Mutating an antibody Fv against an acyl carrier protein

The target is an acyl carrier protein from Trypanosomatidae.

Target sequence: GSHMNDVLTRVLEVVKNFEKVDASKVTPESHFVKDLGLNALDVVEVVFAIEQEFILDIPDHDAEKIQSIPDAVEYIAQNPMAK

Starting heavy (HC) and light (LC) chains, each numbered sequentially: VH: QVQLPESGPRLVKPSETLSLTCSVSGESISRSKGRWTWIRQHPGKGLEWIGNIYYDGSTDYSPSLKTRLTISIDTSKNQFYLRLNSATAADTAVYYCARSGGLRLSGVTYFYFDGVWGQGTTVTVSS VL: DIVMTQSPLSLPVTPGEPASISCRSSQSLYDDDGFINLDWYLQKPGQSPQLLIYLVNLRASGVPDRFSGSGSGTYFTLKISRVEAEDVGVYYCMQDLGGRLTFGQGTKVEIK

This is the structural model for those sequences.
């Protein structure tokens, strides 16, 4: 099952491993643009990497609302299909 | 860089009030919506939680200290304070302040320690 | 209040070997949303405590990957895959359920 600690850990690892992200700057509160300096295309790619980690197909209207680590954690934790 | 220097008298007489200040720099207490914590360590002993104060002024107090304890905040000075009435030798310790980060999910804030502590200040309660 | 019990209280180690410290809570540490807020601190001789692991398994900034945390419910473990001389000191677990913090008694790690 998905404990919240597990979801947070996996989201953090996906983001830390993203090519353009400085892993040392990533925190549980990180905003992708404001804190990590990602552009709009980067954010799309990060959200896609999160989809792959949790084996999800996130609808576009939900994906566009995911702009931070907490946004991703909240979406994943509430999604019964997340693996 | 958030820093949390502790300050106050190093010697306190028995029955008097132990008073300490934590000065917060690098972050605004009023704007961070954070949680601020006092912890102490008696000589040769482990760590003991004293209490918390939140950005909105609410507090949590250790049950063993609650009847003597007041923690307060002054947002205009960016400081928070510890007052422990009726000091005894058992209150001799190193006192630390610490900051918690806040993770907001669905409008609820989950506080967690992210490693920002003061360097500690030793208070001796003795005649 | 929640009591945190560490084991062992004293841990002599040989550099290069693994080490493990456990921490048990008197009740489940899950909060209402399924988070556990359990930290590990190291206090090196003459220093203030430093955060090693927070939220059960997240390494704090600058902490080497030889340190790892795990656990759930009431039982938690800090592991050091290969102990180094700089790892000596007293290790504490701490729980934060609802803001009422409690610490374990500490585990003194020293070179034998």
């Amino acid at each position: 099952g998905s404990h919240m600690n597990d979801v947070l850990t996996r989201v953090l690892e996906v983001v830390k491993n993203f090519e353009k992200v400085d892993a040392s700057k990533v925190t549980p509160e990180s905003h992708f643009v404001k804190d990590l300096g990602l552009n709009a295309l980067d954010v799309v790619e990060v959200v896609f990497a999160i989809e792959q980690e949790f084996i999800l197909d996130i609808p576009d209207h939900d994906a566009e609302k995911i702009q931070s680590i907490p946004d991703a954690v909240e979406y994943i934790a509430q999604n019964p299909m997340a693996k | 860089q958030v820093q949390l220097p502790e300050s106050g008298p190093r010697l306190v007489k028995p029955s008097e009030t132990l008073s300490l200040t934590c000065s917060v720099s690098g972050e605004s207490i009023s704007r961070s919506k954070g949680r601020w914590t006092w912890i102490r360590q008696h000589p040769g002993k482990g760590l003991e939680w004293i209490g918390n104060i939140y950005y909105d002024g609410s507090t949590d107090y250790s049950p063993s200290l609650k009847t003597r304890l007041t923690i307060s905040i002054d947002t205009s000075k960016n400081q928070f304070y510890l007052r422990l009435n009726s000091a005894t030798a058992a209150d001799t310790a190193v006192y630390y302040c610490a900051r918690s980060g806040g993770l907001r999910l669905s409008g609820v804030t989950y506080f967690y320690f992210d490693g920002v502590w003061g360097q500690g200040t030793t208070v001796t309660v003795s005649s | 209040d929640i009591v945190m019990t560490q084991s062992p209280l004293s841990l002599p180690v040989t550099p290069g070997e693994p080490a493990s410290i456990s921490c048990r809570s008197s009740q489940s540490l899950y909060d209402d949303d399924g988070f556990i807020n359990l930290d590990w601190y190291l206090q090196k001789p003459g220093q203030s405590p430093q955060l090693l692991i927070y939220l059960v398994n997240l390494r704090a900034s600058g902490v080497p990957d030889r340190f790892s945390g795990s656990g759930s419910g009431t039982y938690f473990t800090l592991k050091i895959s290969r102990v180094e001389a700089e790892d000596v000191g007293v290790y504490y677990c701490m729980q934060d359920l609802g803001g009422r913090l409690t610490f374990g008694q500490g585990t003194k790690v020293e070179i034998k």

Every structure and binding outcome here is a computational prediction, not a measurement.

1. Is the HC L103Y, LC L55N variant better, worse or the same for binding? Prediction: Far worse. In the parent, HC Leu103 in CDR-H3 rests against target Pro70, and the backbone of LC Leu55 in CDR-L2 hydrogen-bonds to target Asn5. The variant has no reliable pose, so the cause is unclear.

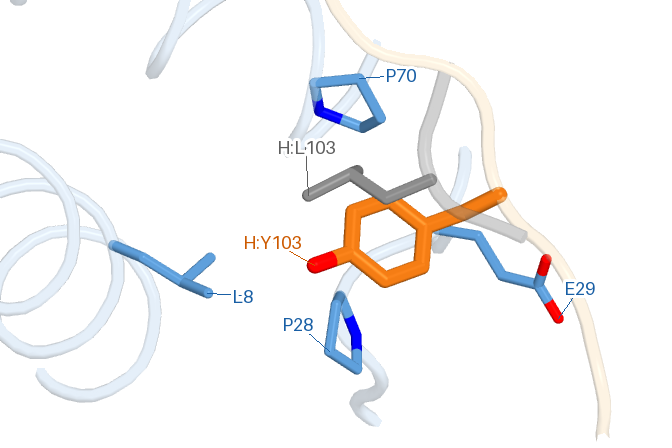
HC L103Y near target Pro28, Glu29 and Pro70, with the old side chain gray, the new one orange and target residues blue. Throughout, dashed lines are the polar contacts of just the one model drawn; the description keeps to bonds found in a majority of the models.

2. Are HC L105Q and LC L58N bad news for binding? Prediction: Yes, very bad news. HC Leu105 covers target Pro70, Val73 and Glu74, whereas polar glutamine finds no stable contact. LC Asn58 trades packing on target Thr9 and Leu12 for a hydrogen bond to Thr9. The pose shifts, and neighbouring CDR-H3 contacts disappear, plausibly because a hydrophobic anchor is gone.

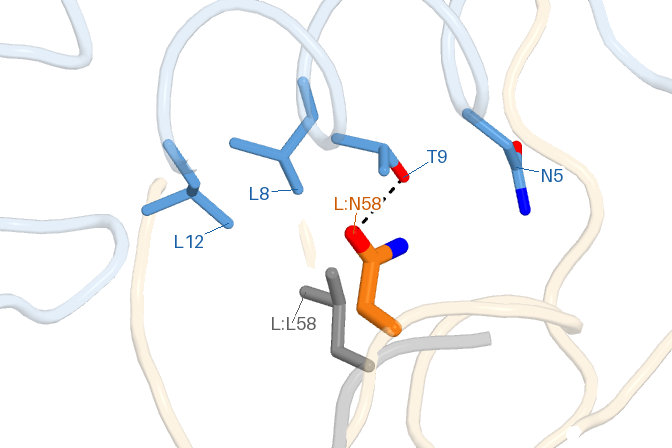
LC L58N near target Thr9 and Leu12.

3. Any binding penalty from LC N57L? Prediction: None; it's a bonus. This CDR-L2 residue exchanges a hydrogen bond to target Thr9 for packing against Asn5 and Thr9. Covering that helical surface seems worth more than the exposed polar bond. This variant becomes the parent.

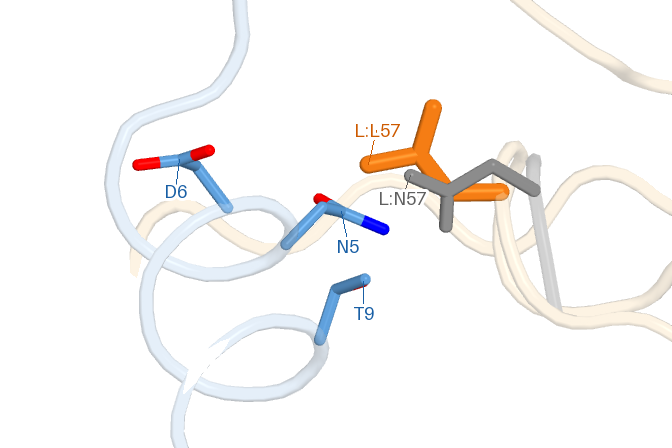
LC N57L near target Asn5, Asp6 and Thr9.

4. Is LC F35V with LC L58V an upgrade? Prediction: No, it's a sideways move. In CDR-L1, the smaller Val35 loses most of phenylalanine's contact with target Met4, Asn5 and Leu8, while LC Val58 still reaches Thr9 and Leu12. New packing of HC Leu105 on Met4 may compensate. The parent stays.

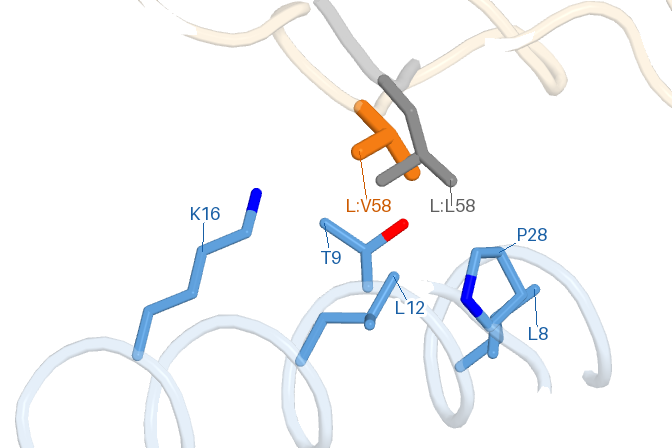
LC L58V near target Thr9 and Leu12.

5. Does the HC G102R, LC L57V variant bind more tightly? Prediction: No; binding is much weaker. HC Arg102 loses glycine's backbone hydrogen bond to Glu29, in a target loop, and forms no salt bridge. The shorter LC Val57 keeps target Thr9 but loses Asn5. Either change could be responsible.

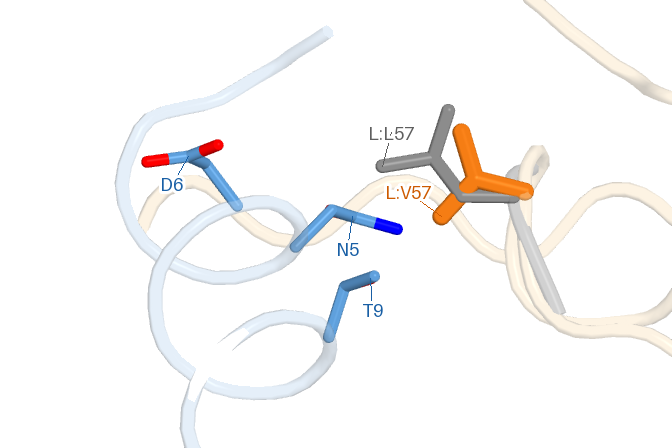
LC L57V near target Asn5 and Thr9.

6. Is HC L103Y with LC I36N better, worse or the same? Prediction: Far worse. The parent's LC Ile36 touches target Ser2 and hydrogen-bonds to Asn5 through its backbone. No trustworthy pose emerges. Sharing L103Y with variant 1 suggests that tyrosine is too bulky beside target Pro70, though neither variant isolates it.

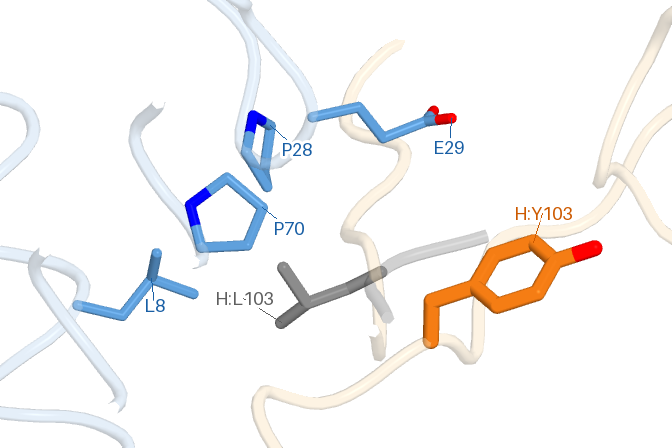
HC L103Y, laid onto the parent's pose, near target Pro28 and Pro70.

7. May I ask whether HC S106F and LC L58T are bad news? Prediction: No, they're good news. HC Phe106 gives up serine's side-chain hydrogen bond to target Glu74, keeps the backbone one, and lays its ring against Glu74 and Gln78. That added coverage may outweigh LC Thr58's fainter contact with target Thr9 and Leu12. Both mutations enter the parent.

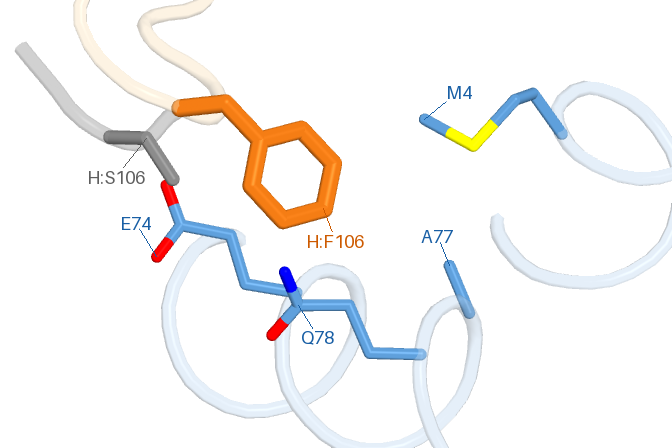
HC S106F near target Glu74, Ala77 and Gln78.

8. Any penalty from HC R104L? Prediction: None, and no bonus either. Arginine and leucine alike only graze target Pro70 and Glu74, which probably explains why losing the charge matters little. Arg104 stays.

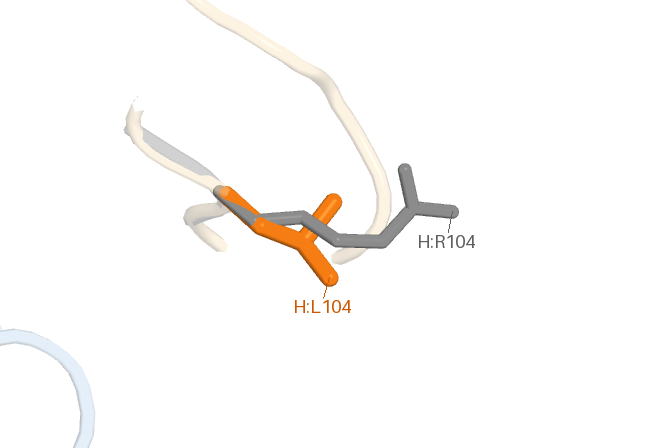
HC R104L, with no target residue close enough to draw.

9. Is HC G102N with LC F35L an upgrade? Prediction: Yes, it's an upgrade. HC Asn102 restores the backbone hydrogen bond to target Glu29, which had faded in the parent. LC Leu35 preserves packing on Met4, Asn5 and Leu8, while HC Leu105 gains Met4 and HC Phe106 gains Ala77. The slimmer leucine may let CDR-H3 settle closer, but credit cannot be divided. Both are carried forward.

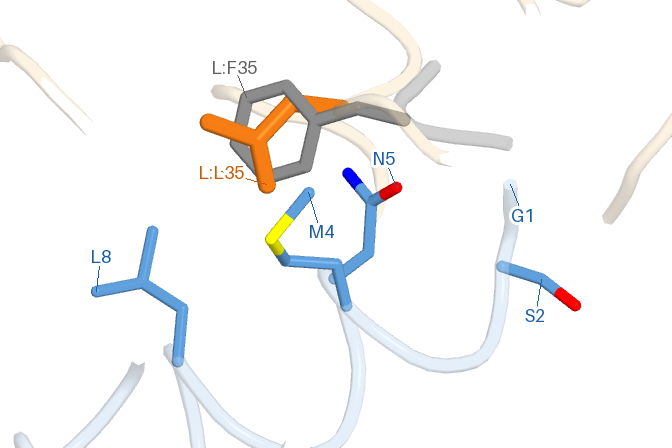
LC F35L near target Met4, Asn5 and Leu8.

10. Does the HC Y112D, LC L35I variant bind more tightly? Prediction: No; binding is much weaker. HC Tyr112 in CDR-H3 leans on target Pro28 and hydrogen-bonds to Glu29. Aspartate might repel that glutamate, and isoleucine's branching might fit poorly near Met4, but without a dependable pose these are guesses.

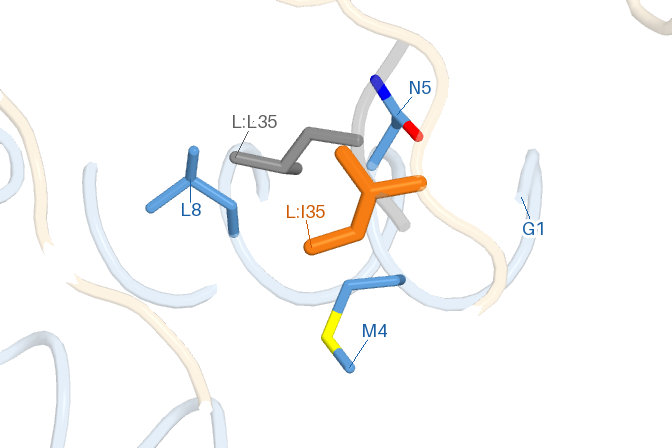
LC L35I near target Met4, Asn5 and Leu8.

11. Is HC F106R with LC L35F better, worse or the same? Prediction: Far worse. HC Arg106 gains a salt bridge with target Glu74 and a hydrogen bond to Gln78, but abandons Met4 and Ala77. LC Phe35 loses target Asn5, and HC Asn102 and Tyr112 lose their bonds to Glu29. The new polar contacts apparently cannot repay these losses.

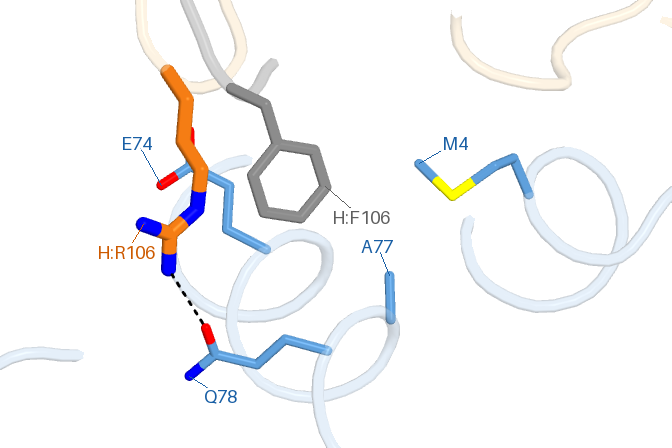
HC F106R near target Met4, Glu74, Ala77 and Gln78.

12. Are HC N102R and LC G34H bad news? Prediction: No, neither good nor bad. HC Arg102 and LC His34 lose backbone hydrogen bonds to target Glu29 and Gly1, respectively, while HC Leu103 gains packing on Glu29. Arginine's tolerance here hints that LC L57V hurt variant 5, although the backgrounds differ. The parent stays.

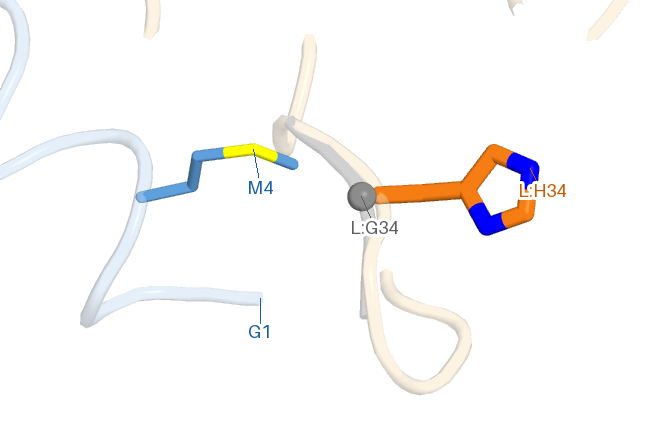
LC G34H near target Gly1 and Met4.

13. Any penalty from HC Y112L with LC T58Y? Prediction: Yes, a large one. Leucine cannot supply HC Tyr112's hydrogen bond to target Glu29, and tyrosine may be too large where LC Thr58 now hydrogen-bonds to target Thr9. The pose is too uncertain to confirm either explanation.

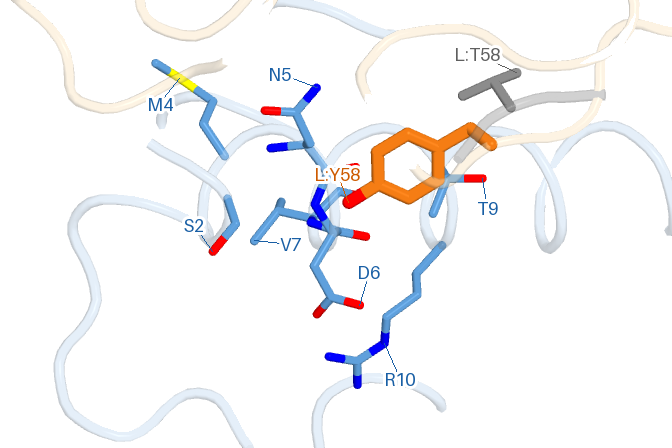
LC T58Y, laid onto the parent's pose, near target Asp6, Thr9 and Arg10.

14. Is HC F106S an upgrade? Prediction: No, it's a downgrade. Serine retains the backbone hydrogen bond to target Glu74 but loses the ring's packing on Met4, Glu74, Ala77 and Gln78. This lone reversion shows that phenylalanine contributes in its own right.

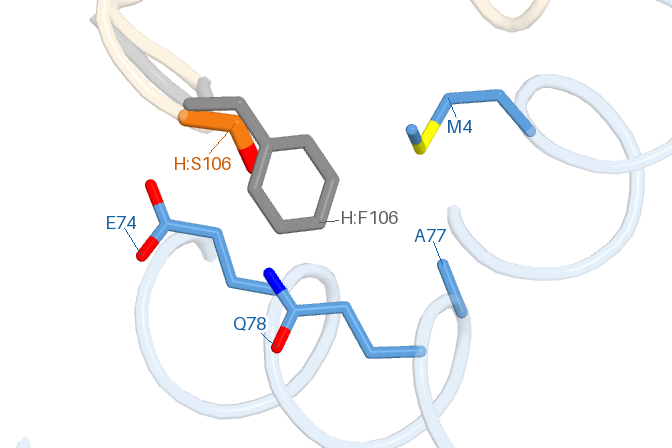
HC F106S near target Met4, Glu74, Ala77 and Gln78.

15. Does the HC L105P variant bind more tightly? Prediction: No; binding is much weaker. Leucine spans target Met4, Pro70 and Val73, whereas proline merely brushes Pro70 and Glu74. HC Leu103, HC Phe106 and LC Leu35 also lose contacts, suggesting that proline both removes an anchor and distorts the loop.

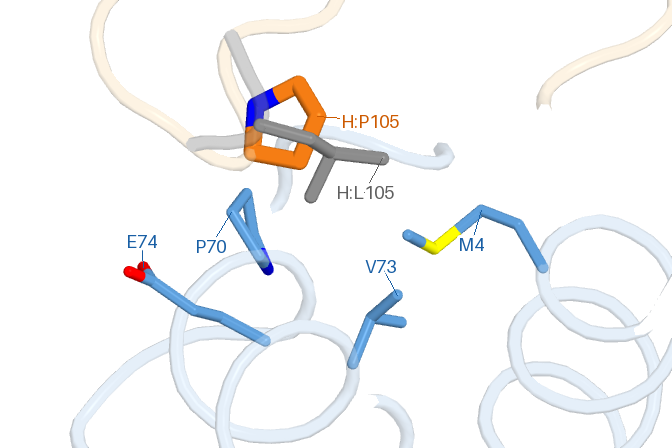
HC L105P near target Met4, Pro70 and Val73.

16. Is HC G107N with LC V56L better, worse or the same? Prediction: About the same. HC residue 107 remains at the fringe of target Glu74. LC Leu56 adds packing on Asn5, perhaps offset by LC Tyr30 leaving target Gly1. Neither mutation is kept.

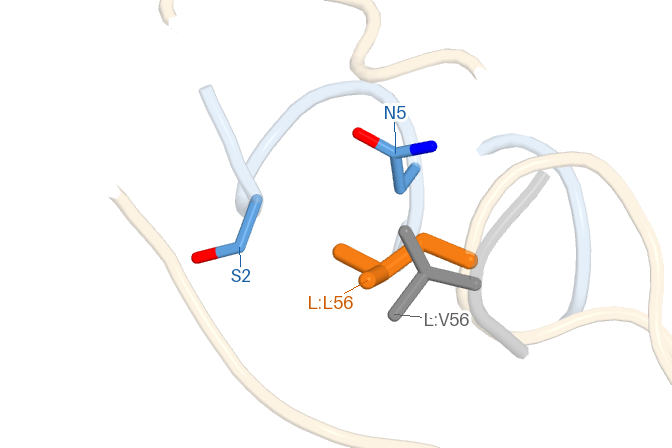
LC V56L near target Ser2 and Asn5.

17. Are HC L105F and LC L35F bad news? Prediction: Yes, very bad news. LC Phe35 keeps leucine's contacts, but HC Phe105 exchanges target Met4 for Glu74. HC Leu103 loses Pro70, and HC Phe106 loses Met4 and Ala77. The larger rings may crowd the interface, though their effects are not separated.

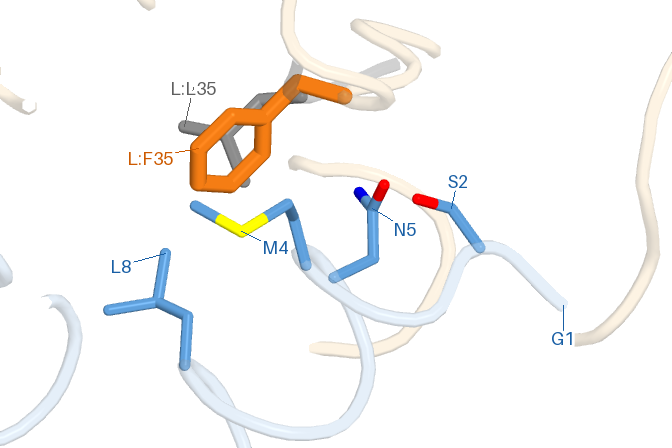
LC L35F near target Met4, Asn5 and Leu8.

The best design overall is variant 9, carrying HC G102N and S106F with LC F35L, N57L and L58T. It has a confidently modelled interface and is predicted to bind far better than the starting antibody.

Final sequences: VH: QVQLPESGPRLVKPSETLSLTCSVSGESISRSKGRWTWIRQHPGKGLEWIGNIYYDGSTDYSPSLKTRLTISIDTSKNQFYLRLNSATAADTAVYYCARSGNLRLFGVTYFYFDGVWGQGTTVTVSS VL: DIVMTQSPLSLPVTPGEPASISCRSSQSLYDDDGLINLDWYLQKPGQSPQLLIYLVLTRASGVPDRFSGSGSGTYFTLKISRVEAEDVGVYYCMQDLGGRLTFGQGTKVEIK

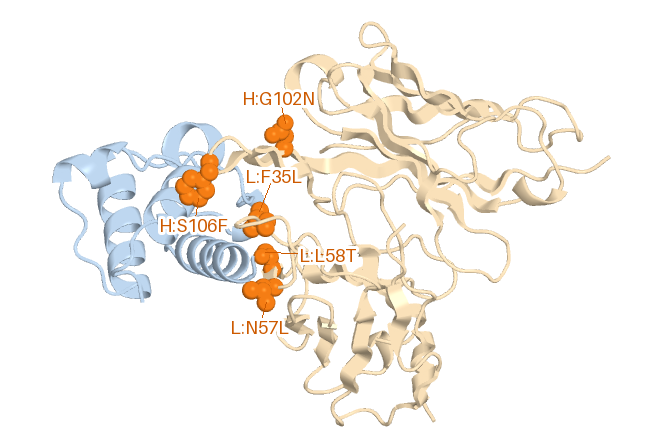
The final complex, with the target pale blue, the binder pale orange and side chains that differ from the start as orange spheres.

What does this target want from a binder? The predictions favor hydrophobic coverage of its helices. In the HC, that means Leu103 against target Pro28 and Pro70, Leu105 against Met4, Pro70 and Val73, and an aromatic Phe106 across Met4, Glu74, Ala77 and Gln78. In the LC, it means Leu35 against Met4, Asn5 and Leu8, and Leu57 against Asn5, Asp6 and Thr9. The clearest single-mutation evidence supports HC Leu105, HC Phe106 and LC Leu57.

The favored design also keeps hydrogen bonds from HC Tyr112 and the HC Asn102 backbone to target Glu29, from the LC Ile36 and Leu55 backbones to Asn5, and from a small LC Thr58 to Thr9. Peripheral changes at HC 104 and 107 offer little.

The predictions argue against proline at HC 105 and serine at HC 106. More tentatively, because the evidence comes from paired mutations, they disfavor tyrosine at HC 103, glutamine or phenylalanine at HC 105, replacing HC Tyr112, and trading the ring at HC 106 for a salt bridge.